Client: What is the target, and where is its site?

Consultant: It is a DUF1488 family protein from Duganella, possibly just one domain of it. The modelled site spans the N-terminal stretch, a helix and the loop leading into that helix.

Client: Our binder is an antibody Fv, and these are the sequences.

Target: MEQEHGVRNVNKSAFGDFIDFDLRVVDSWRQCRISGTALVMLGSPAKVSGLKAFELYEARIGQIAASLSTTRAGGGRLAIISSDI

Starting design: VH: EVQLQESGPSLVKPSQTLSLTCSVTGDSISNRFWSWIRKFPGNKLEYMGYIYGAESTYYHPSLKSRISITRDTSKNQYYLQLNSVTTEDTATYYCARTITGYWGQGTSVTVSS VL: DIVLTQSPATLSVTPGDSVSLSCRASQSVYNVLHWYQQKSHESPRLLIKYATTLVSGIPSRFSGSGSGTDFTLSINSVETEDFGMYFCQQLIQSPDTFGGGTKLEIK

A model of the two together, with the target as the first chain:
């Protein structure tokens, strides 16, 4: 079963093609972002992008972010790029 | 658990404005796509439009001269206004987040004199 | 707009029969197609997401197949609670459009 993860504050980043979001981690929220290229790869072969793609694949994005957060500890924003897909 | 509930009048006269409210519980309406859909007699579904954030809306082209979708995040509600209604606007109206399959129970609206 | 054509419009069956419902898109929607059940006086209930993924809590007698333009919802051994309307929806291109529906009714 696909596990649901808390995701909030989904917005286009000010620069580049990233979508920013927060991921629920135990009792707090971790800042994350996902690249446009990674979003296209998640939706492949569908040709969706941007906020629509994020909404369509939010559950998978949350799972990937949660997995990466266990190996990429730190104070900085967690970036999900195409190589993470 | 996310729940949506429509409210508003069940009877509206032609030429008036239909105003409906969707109350959302179990999740914040901020930064998600929230939709209005209607089902006509004869079981035809029409996607009316959505709101995302404070300013980002989409309206079906056939409705865009008469429709407005707005929100109030402090009440966790979003709204439908449909101006200048006719009897052809008689339908069951749903608020929904269709990507996740969350729908309200629907509210029946009849437009008649 | 992407047109979804569902067939047949009505399907009359006896409980225990296995059935397939068709949804055809006017252009490729890839796998971004959902299937809903709607019973009288109820809201739509999501059965299958992304063409083939069974939603948690939906009985395993329901399954979806297809990609691109041709999609099928299958019900293995129809039960009495399965009678009602079935809709497909594409979500890849605004406006998100619905099929005209298939009514599954008791023979």
């Amino acid at each position: 079963m696909e596990q649901e993860h808390g995701v909030r504050n989904v917005n286009k980043s000010a620069f580049g093609d990233f979508i920013d979001f927060d991921l629920r981690v135990v009792d707090s929220w971790r800042q994350c972002r996902i690249s446009g290229t990674a979003l296209v790869m998640l939706g492949s072969p569908a040709k969706v992008s941007g906020l629509k793609a994020f909404e369509l694949y939010e559950a998978r994005i949350g799972q990937i972010a949660a997995s990466l957060s266990t190996t990429r500890a730190g104070g900085g924003r967690l970036a999900i790029i195409s190589s993470d897909i | 658990e996310v729940q949506l509930q429509e409210s508003g009048p069940s009877l509206v006269k032609p030429s008036q404005t239909l105003s409906l409210t969707c109350s959302v519980t179990g999740d914040s309406i901020s930064n998600r796509f929230w939709s209005w859909i209607r089902k006509f007699p004869g079981n035809k579904l029409e996607y009316m439009g959505y709101i995302y954030g404070a300013e980002s809306t989409y309206y079906h082209p056939s409705l865009k001269s008469r429709i407005s979708i707005t929100r109030d995040t402090s009440k966790n509600q979003y709204y439908l206004q449909l101006n200048s209604v006719t009897t052809e606007d008689t339908a069951t109206y749903y608020c929904a987040r269709t990507i996740t399959g969350y729908w309200g129970q629907g509210t029946s609206v009849t437009v008649s004199s | 707009d992407i047109v979804l054509t569902q067939s047949p419009a009505t399907l009359s069956v006896t409980p225990g029969d296995s059935v397939s419902l068709s949804c055809r898109a006017s252009q490729s929607v890839y796998n971004v197609l959902h299937w809903y059940q709607q019973k009288s006086h109820e809201s739509p209930r999501l059965l299958i997401k992304y063409a083939t993924t069974l939603v948690s809590g939906i009985p395993s007698r329901f399954s979806g197949s297809g990609s691109g333009t041709d999609f099928t919802l299958s019900i293995n051994s129809v039960e009495t609670e399965d009678f009602g309307m079935y809709f497909c929806q594409q979500l890849i291109q605004s406006p998100d459009t619905f099929g005209g529906g298939t009514k599954l009714e008791i023979k």

Consultant: All structures and outcomes here are computed, not measured, with each mutation's effect inferred from a modelled interface. H: and L: mark the heavy and light chains, target residues have no prefix, and numbering runs sequentially along each chain. Every round builds on the incumbent, the best design so far.

Client: What does H:F33D + H:Y52F do?

Consultant: It is predicted to diminish binding. CDR-H1 trades a ring for an acid and CDR-H2 loses a hydroxyl, but neither this variant nor the start is placed reliably on the target, so contacts cannot explain it.

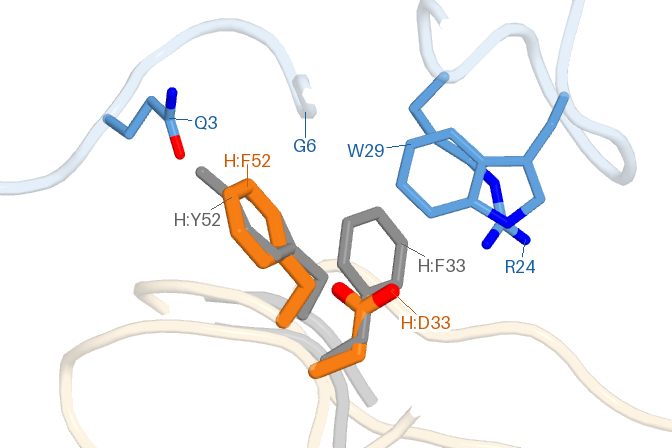
H:F33D + H:Y52F near target Gln3, Arg24 and Trp29, with the old binder laid onto the new pose, old side chains gray, new ones orange and target residues blue. Each close-up shows one of several predicted models, with close polar atoms joined by dashes; only those that persist from model to model count as bonds in the text.

Client: And H:I99R, in CDR-H3?

Consultant: This too is predicted to diminish binding. A long, positive side chain replaces a branched hydrophobic one, and the docking stays uncertain.

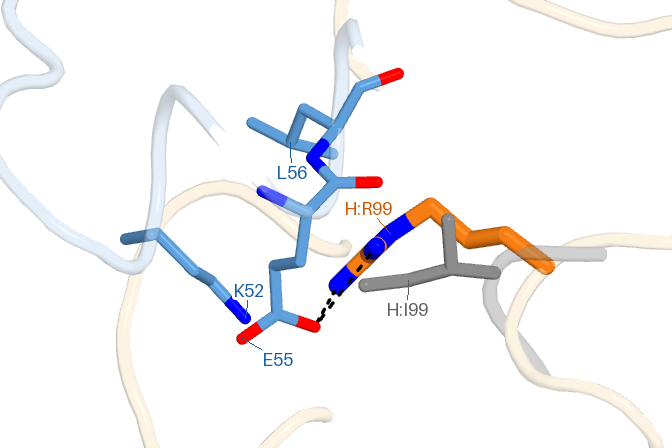
H:I99R with target Lys52, Glu55 and Leu56.

Client: How about H:I99P + L:V32N?

Consultant: The pair is predicted to diminish binding. Proline constrains CDR-H3 and asparagine makes CDR-L1 more polar, but there is no dependable complex to interpret.

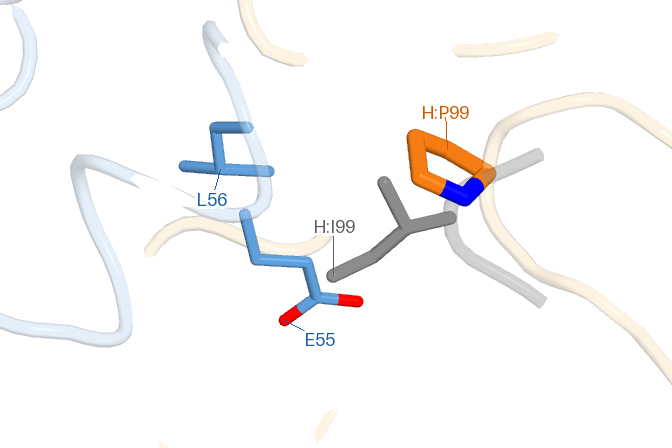
H:I99P with target Glu55 and Leu56.

Client: What about L:D96F, in CDR-L3?

Consultant: Swapping that acid for a ring is predicted to diminish binding. The binder's position remains unresolved, and so does the cause.

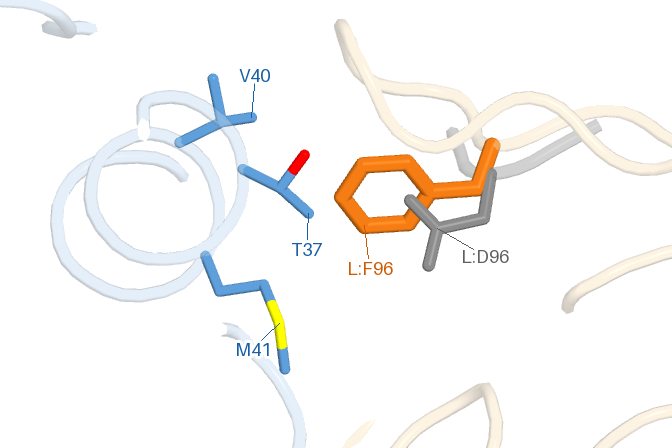
L:D96F near target Thr37, Val40 and Met41, with the old binder laid onto the new pose.

Client: And H:N31L + H:Y102R?

Consultant: Diminished binding is the prediction. CDR-H1 gains a hydrophobic group and CDR-H3 a charge, without any trustworthy contacts to say why it matters. The start remains the incumbent.

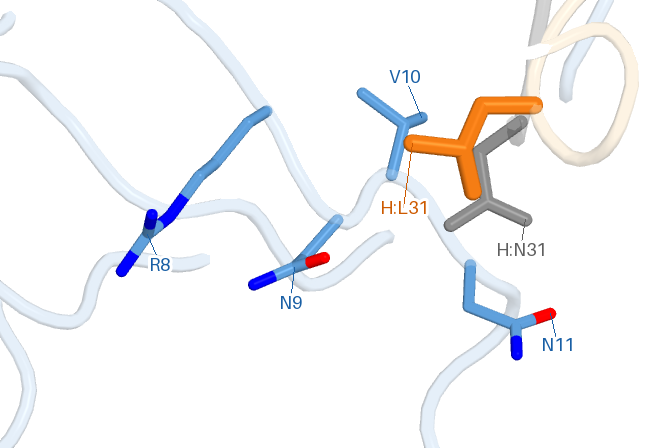
H:N31L with target Asn9, Val10 and Asn11.

Client: What happens with H:D27Y + H:I99V?

Consultant: They are predicted to boost binding greatly, and both carry forward. A defined complex emerges, with H:Val99 resting against Glu55 and Leu56 on the helix and H:Tyr27 in CDR-H1 grazing Glu4. Removing an acid near target glutamates may help, as may a smaller side chain against the helix, but the credit is shared.

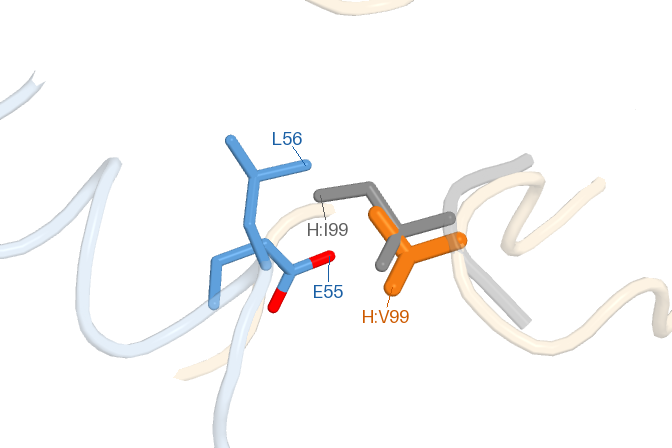
H:I99V with target Glu55 and Leu56.

Client: Then H:Y52F + H:V99Q?

Consultant: These are predicted to diminish binding sharply. In the incumbent, H:Tyr52 hydrogen-bonds to the Val10 backbone and leans on Leu51, while H:Val99 meets the helix. With the hydroxyl gone and valine replaced by a longer, polar residue, the docking becomes uncertain again. Either change could be responsible.

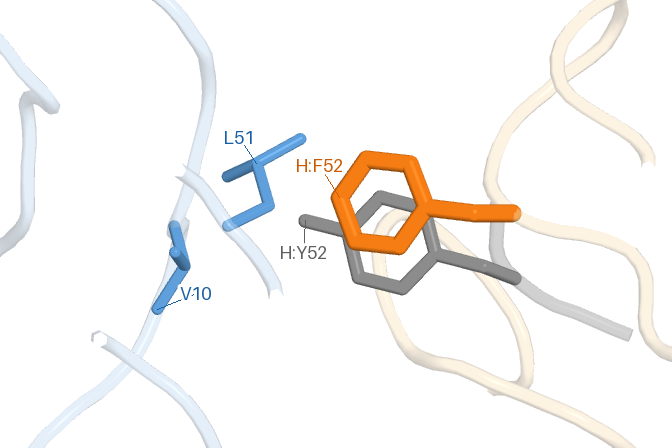
H:Y52F with target Val10 and Leu51.

Client: What about H:T100E, in CDR-H3?

Consultant: It is predicted to diminish binding. The threonine only brushes Glu4 and His5, whereas the glutamate lands close to Glu58. Repulsion between like charges is the likely cost.

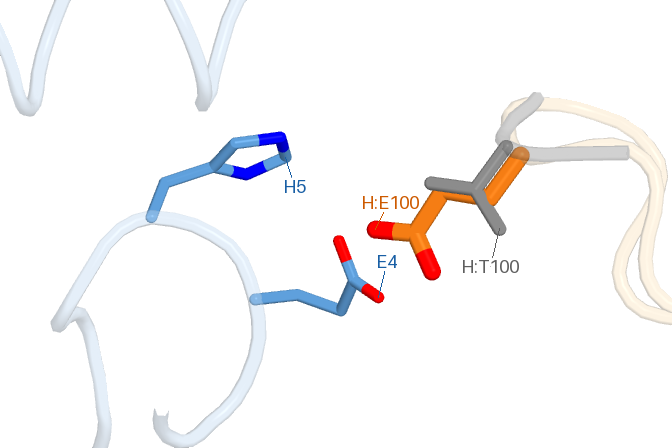
H:T100E with target Glu4 and His5.

Client: And H:G26V, in CDR-H1?

Consultant: That is predicted to boost binding, and it joins the incumbent. Glycine hardly reaches Met1, but valine nestles against Glu2 and forms a backbone-to-backbone hydrogen bond with it. H:Ser28 also bonds to the Glu2 backbone, and H:Arg32 to that of Glu4. Being less flexible than glycine, valine may hold the loop in a shape that pairs with the target's N-terminus.

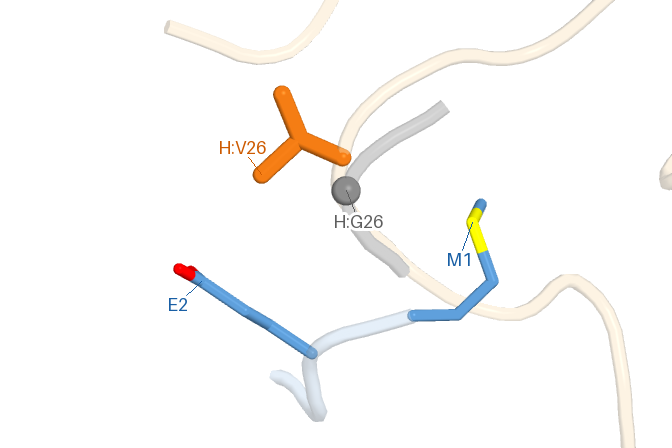
H:G26V with target Met1 and Glu2.

Client: How does H:Y27D + H:T100Y fare?

Consultant: It is predicted to diminish binding substantially. H:Tyr27 lies along Glu2, Gln3 and Glu4, while aspartate makes no lasting contact, and the neighboring backbone bonds to Glu2 vanish. H:Tyr100 skims Glu55, Glu58 and Ala59 instead of Glu4. An acid probably suits the acidic N-terminus poorly, though the bulk at H:100 may contribute.

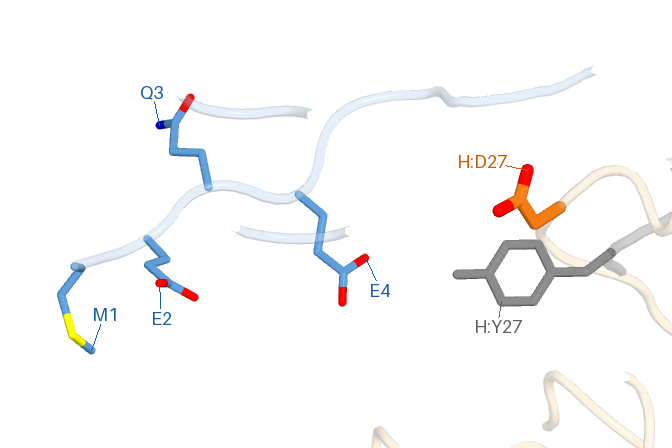
H:Y27D with target Glu2, Gln3 and Glu4.

Client: And H:Y27I + H:R97Y?

Consultant: Together they are predicted to diminish binding severely. They remove the ring lying along the N-terminus and the CDR-H3 arginine that forms salt bridges with Glu4 and Glu55. No reliable arrangement remains, and the two losses cannot be separated.

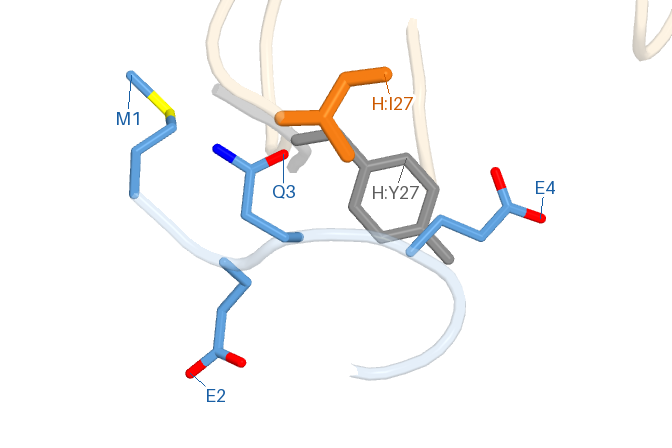
H:Y27I with target Glu2, Gln3 and Glu4.

Client: What about H:F33L + H:R97H?

Consultant: The prediction is greatly diminished binding. H:His97 hydrogen-bonds to Glu55 but, being shorter and mostly neutral, does not replace arginine's salt bridges. H:Phe33 covers Leu51 and Glu55, whereas leucine meets Lys52 and Glu55. The binder shifts and loses its backbone bonds to Glu2, and new contacts with Met1 and Ala46 apparently fail to compensate.

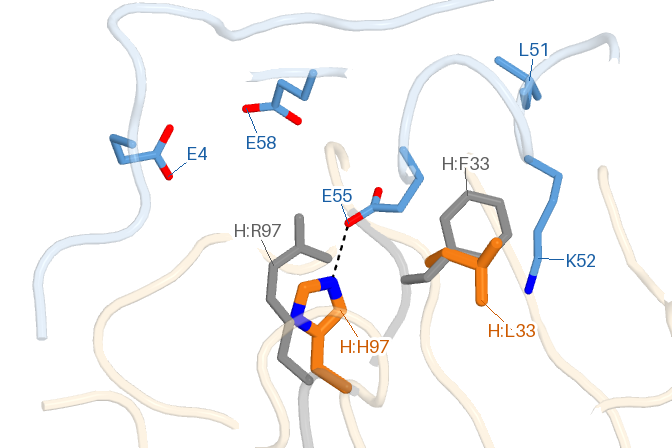
H:F33L + H:R97H with target Glu4, Leu51, Lys52 and Glu55.

Client: And H:S28D + L:Y30D?

Consultant: This pair is predicted to diminish binding. H:Asp28 keeps the backbone bond to Glu2, which needs no particular side chain. In CDR-L1, L:Tyr30 covers Pro45 and Ala46, but aspartate reaches only Ala46. H:Arg97 also fits less snugly against Glu4. Lost packing and added negative charge are both plausible causes.

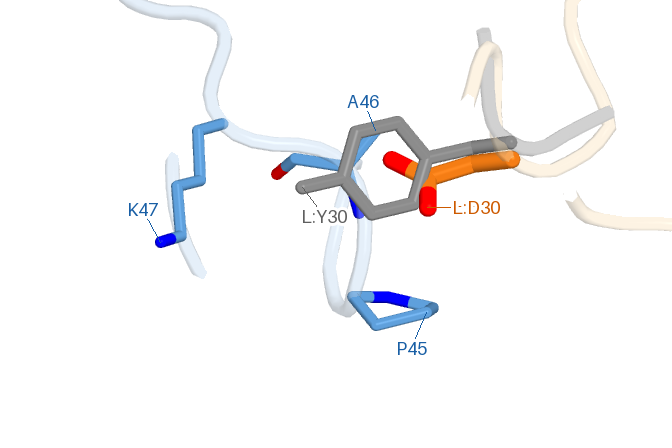
L:Y30D with target Pro45, Ala46 and Lys47.

Client: What does H:R32L + H:F33N do in CDR-H1?

Consultant: It is predicted to diminish binding by a wide margin. H:Arg32 forms salt bridges with Glu4 and Glu58 and hydrogen-bonds to the Glu4 and Val7 backbones, while leucine merely rests on Glu58. H:Asn33 bonds to Glu55 but gives up Leu51. The binder moves, and H:Val26 and H:Tyr27 lose hold of Glu2.

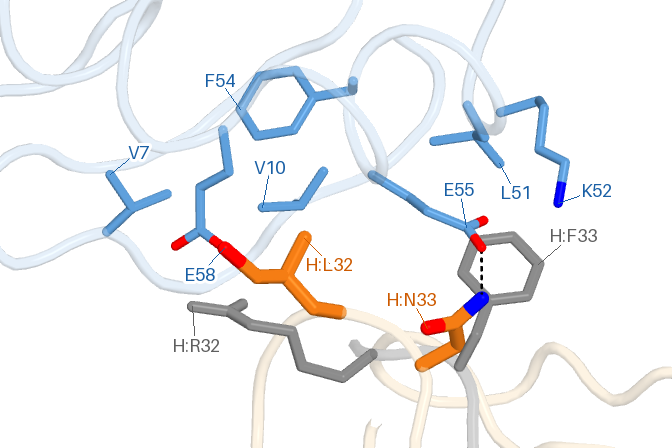
H:R32L + H:F33N with target Val7, Leu51, Glu55 and Glu58.

Client: And H:R32Y + L:L91I?

Consultant: These are predicted to diminish binding. H:Tyr32 hydrogen-bonds to Glu4 and Glu58 and touches Glu55, but cannot form salt bridges. In CDR-L3, L:Ile91 keeps leucine's backbone bond to Lys52 and adds contact with Leu56. Elsewhere, H:Phe33 rearranges against the helix and H:Tyr52 loses its bond to Val10. The missing charge may outweigh the gains.

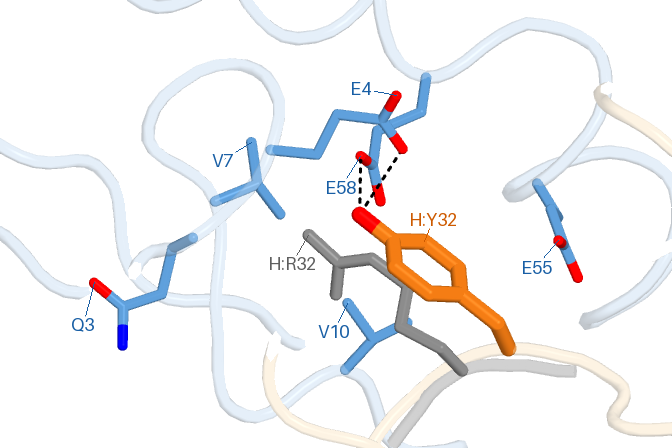
H:R32Y with target Glu4, Val7, Glu55 and Glu58.

Client: How about H:V26L + L:Y30M?

Consultant: Binding is predicted to diminish. Leucine only grazes Glu2, without valine's backbone bond, which suggests hydrophobicity alone is not enough there. L:Met30 still covers Pro45 and Ala46, and L:Ile92 gains contact with Ala46, but the salt bridge from L:Asp96 to Lys52 is lost.

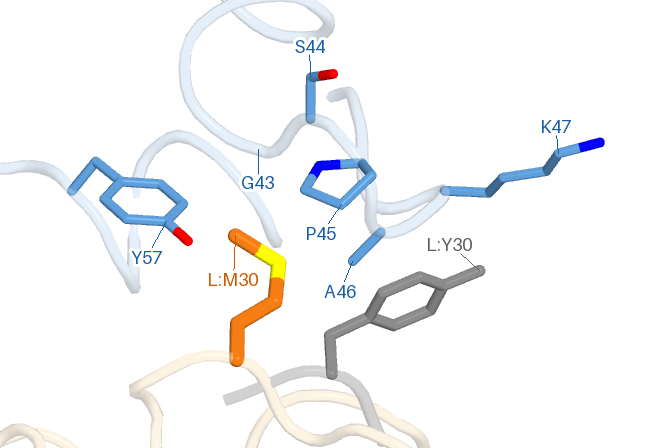
L:Y30M with target Pro45, Ala46 and Lys47.

Client: And H:R32Q + L:Y30W?

Consultant: The combination is predicted to diminish binding. L:Trp30 extends tyrosine's coverage to Lys47, but H:Gln32 offers just a hydrogen bond to Glu58 in place of arginine's network, and H:Phe33 leaves Leu51. Every replacement of H:Arg32 removes its charge, a plausible common cause, although each comes with another mutation.

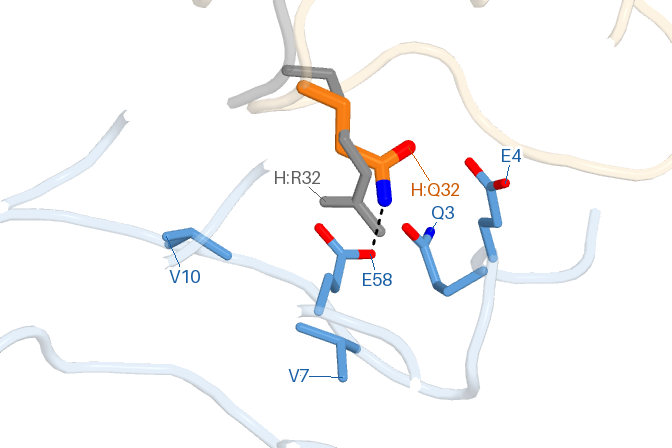
H:R32Q with target Glu4, Val7 and Glu58.

Client: What about H:Y52W + H:T100L?

Consultant: They are predicted to boost binding, and both are kept. H:Trp52 gives up tyrosine's bond to the Val10 backbone, but its larger ring spans Asn11 and Leu51. H:Leu100 sits firmly against Glu4, which threonine only brushed. H:Arg32 also settles against Glu4, while H:Asn31 loses contact with Asn9. Fuller packing probably explains the gain, though neither mutation is isolated.

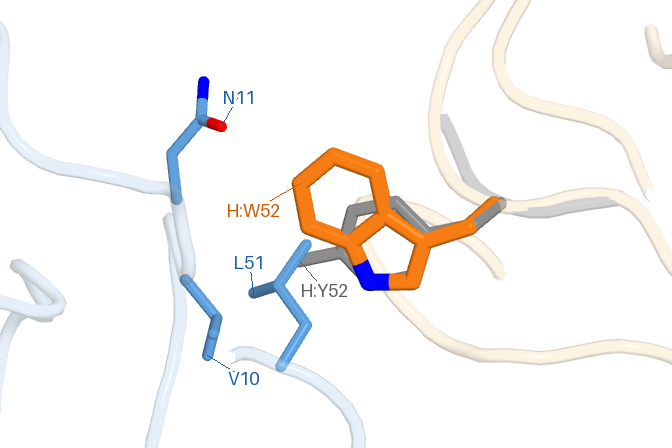
H:Y52W with target Val10, Asn11 and Leu51.

Client: Which design comes out best overall?

Consultant: That one, carrying H:G26V + H:D27Y + H:Y52W + H:I99V + H:T100L. It is predicted to bind far better than the start, with a confidently modelled interface.

Final design: VH: EVQLQESGPSLVKPSQTLSLTCSVTVYSISNRFWSWIRKFPGNKLEYMGYIWGAESTYYHPSLKSRISITRDTSKNQYYLQLNSVTTEDTATYYCARTVLGYWGQGTSVTVSS VL: DIVLTQSPATLSVTPGDSVSLSCRASQSVYNVLHWYQQKSHESPRLLIKYATTLVSGIPSRFSGSGSGTDFTLSINSVETEDFGMYFCQQLIQSPDTFGGGTKLEIK

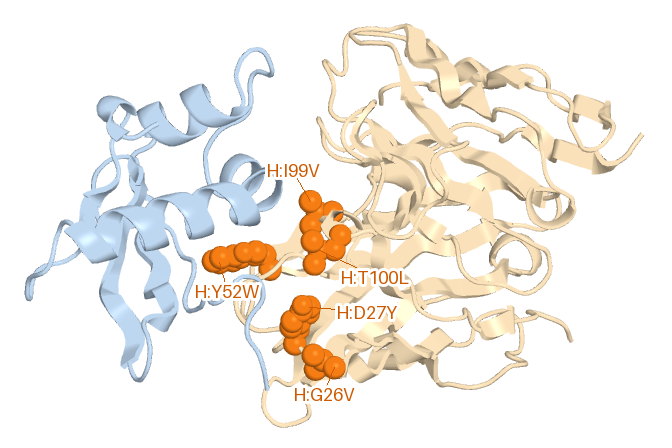
The whole final complex, with the target pale blue, the binder pale orange and side chains that differ from the start as orange spheres.

Client: So what does this target want from a binder?

Consultant: The predictions favor positive charge facing its glutamates, with H:Arg32 and H:Arg97 linking Glu4 to Glu58 and Glu55 on the helix. They also favor CDR-H1 lying along the N-terminus, with valine at H:26, tyrosine at H:27, and backbone bonds from H:Val26 and H:Ser28 to Glu2.

Around that core, the favored design has rings at H:33 and H:52 over Leu51, a compact valine at H:99 against Glu55 and Leu56, and leucine at H:100 against Glu4. H:Asn31 bonds to the Val10 backbone. In the light chain, L:Tyr30 covers Pro45 and Ala46, L:Val32 and L:Tyr50 meet Leu56, and L:Asp96 supplies an acid where it fits, opposite Lys52.

The predictions argue against acids near the target's glutamates, replacing either arginine, shrinking the rings, and long polar side chains at H:99. Much of this rests on paired mutations, so the clearest single-position lessons are to prefer valine over glycine at H:26 and to avoid glutamate at H:100.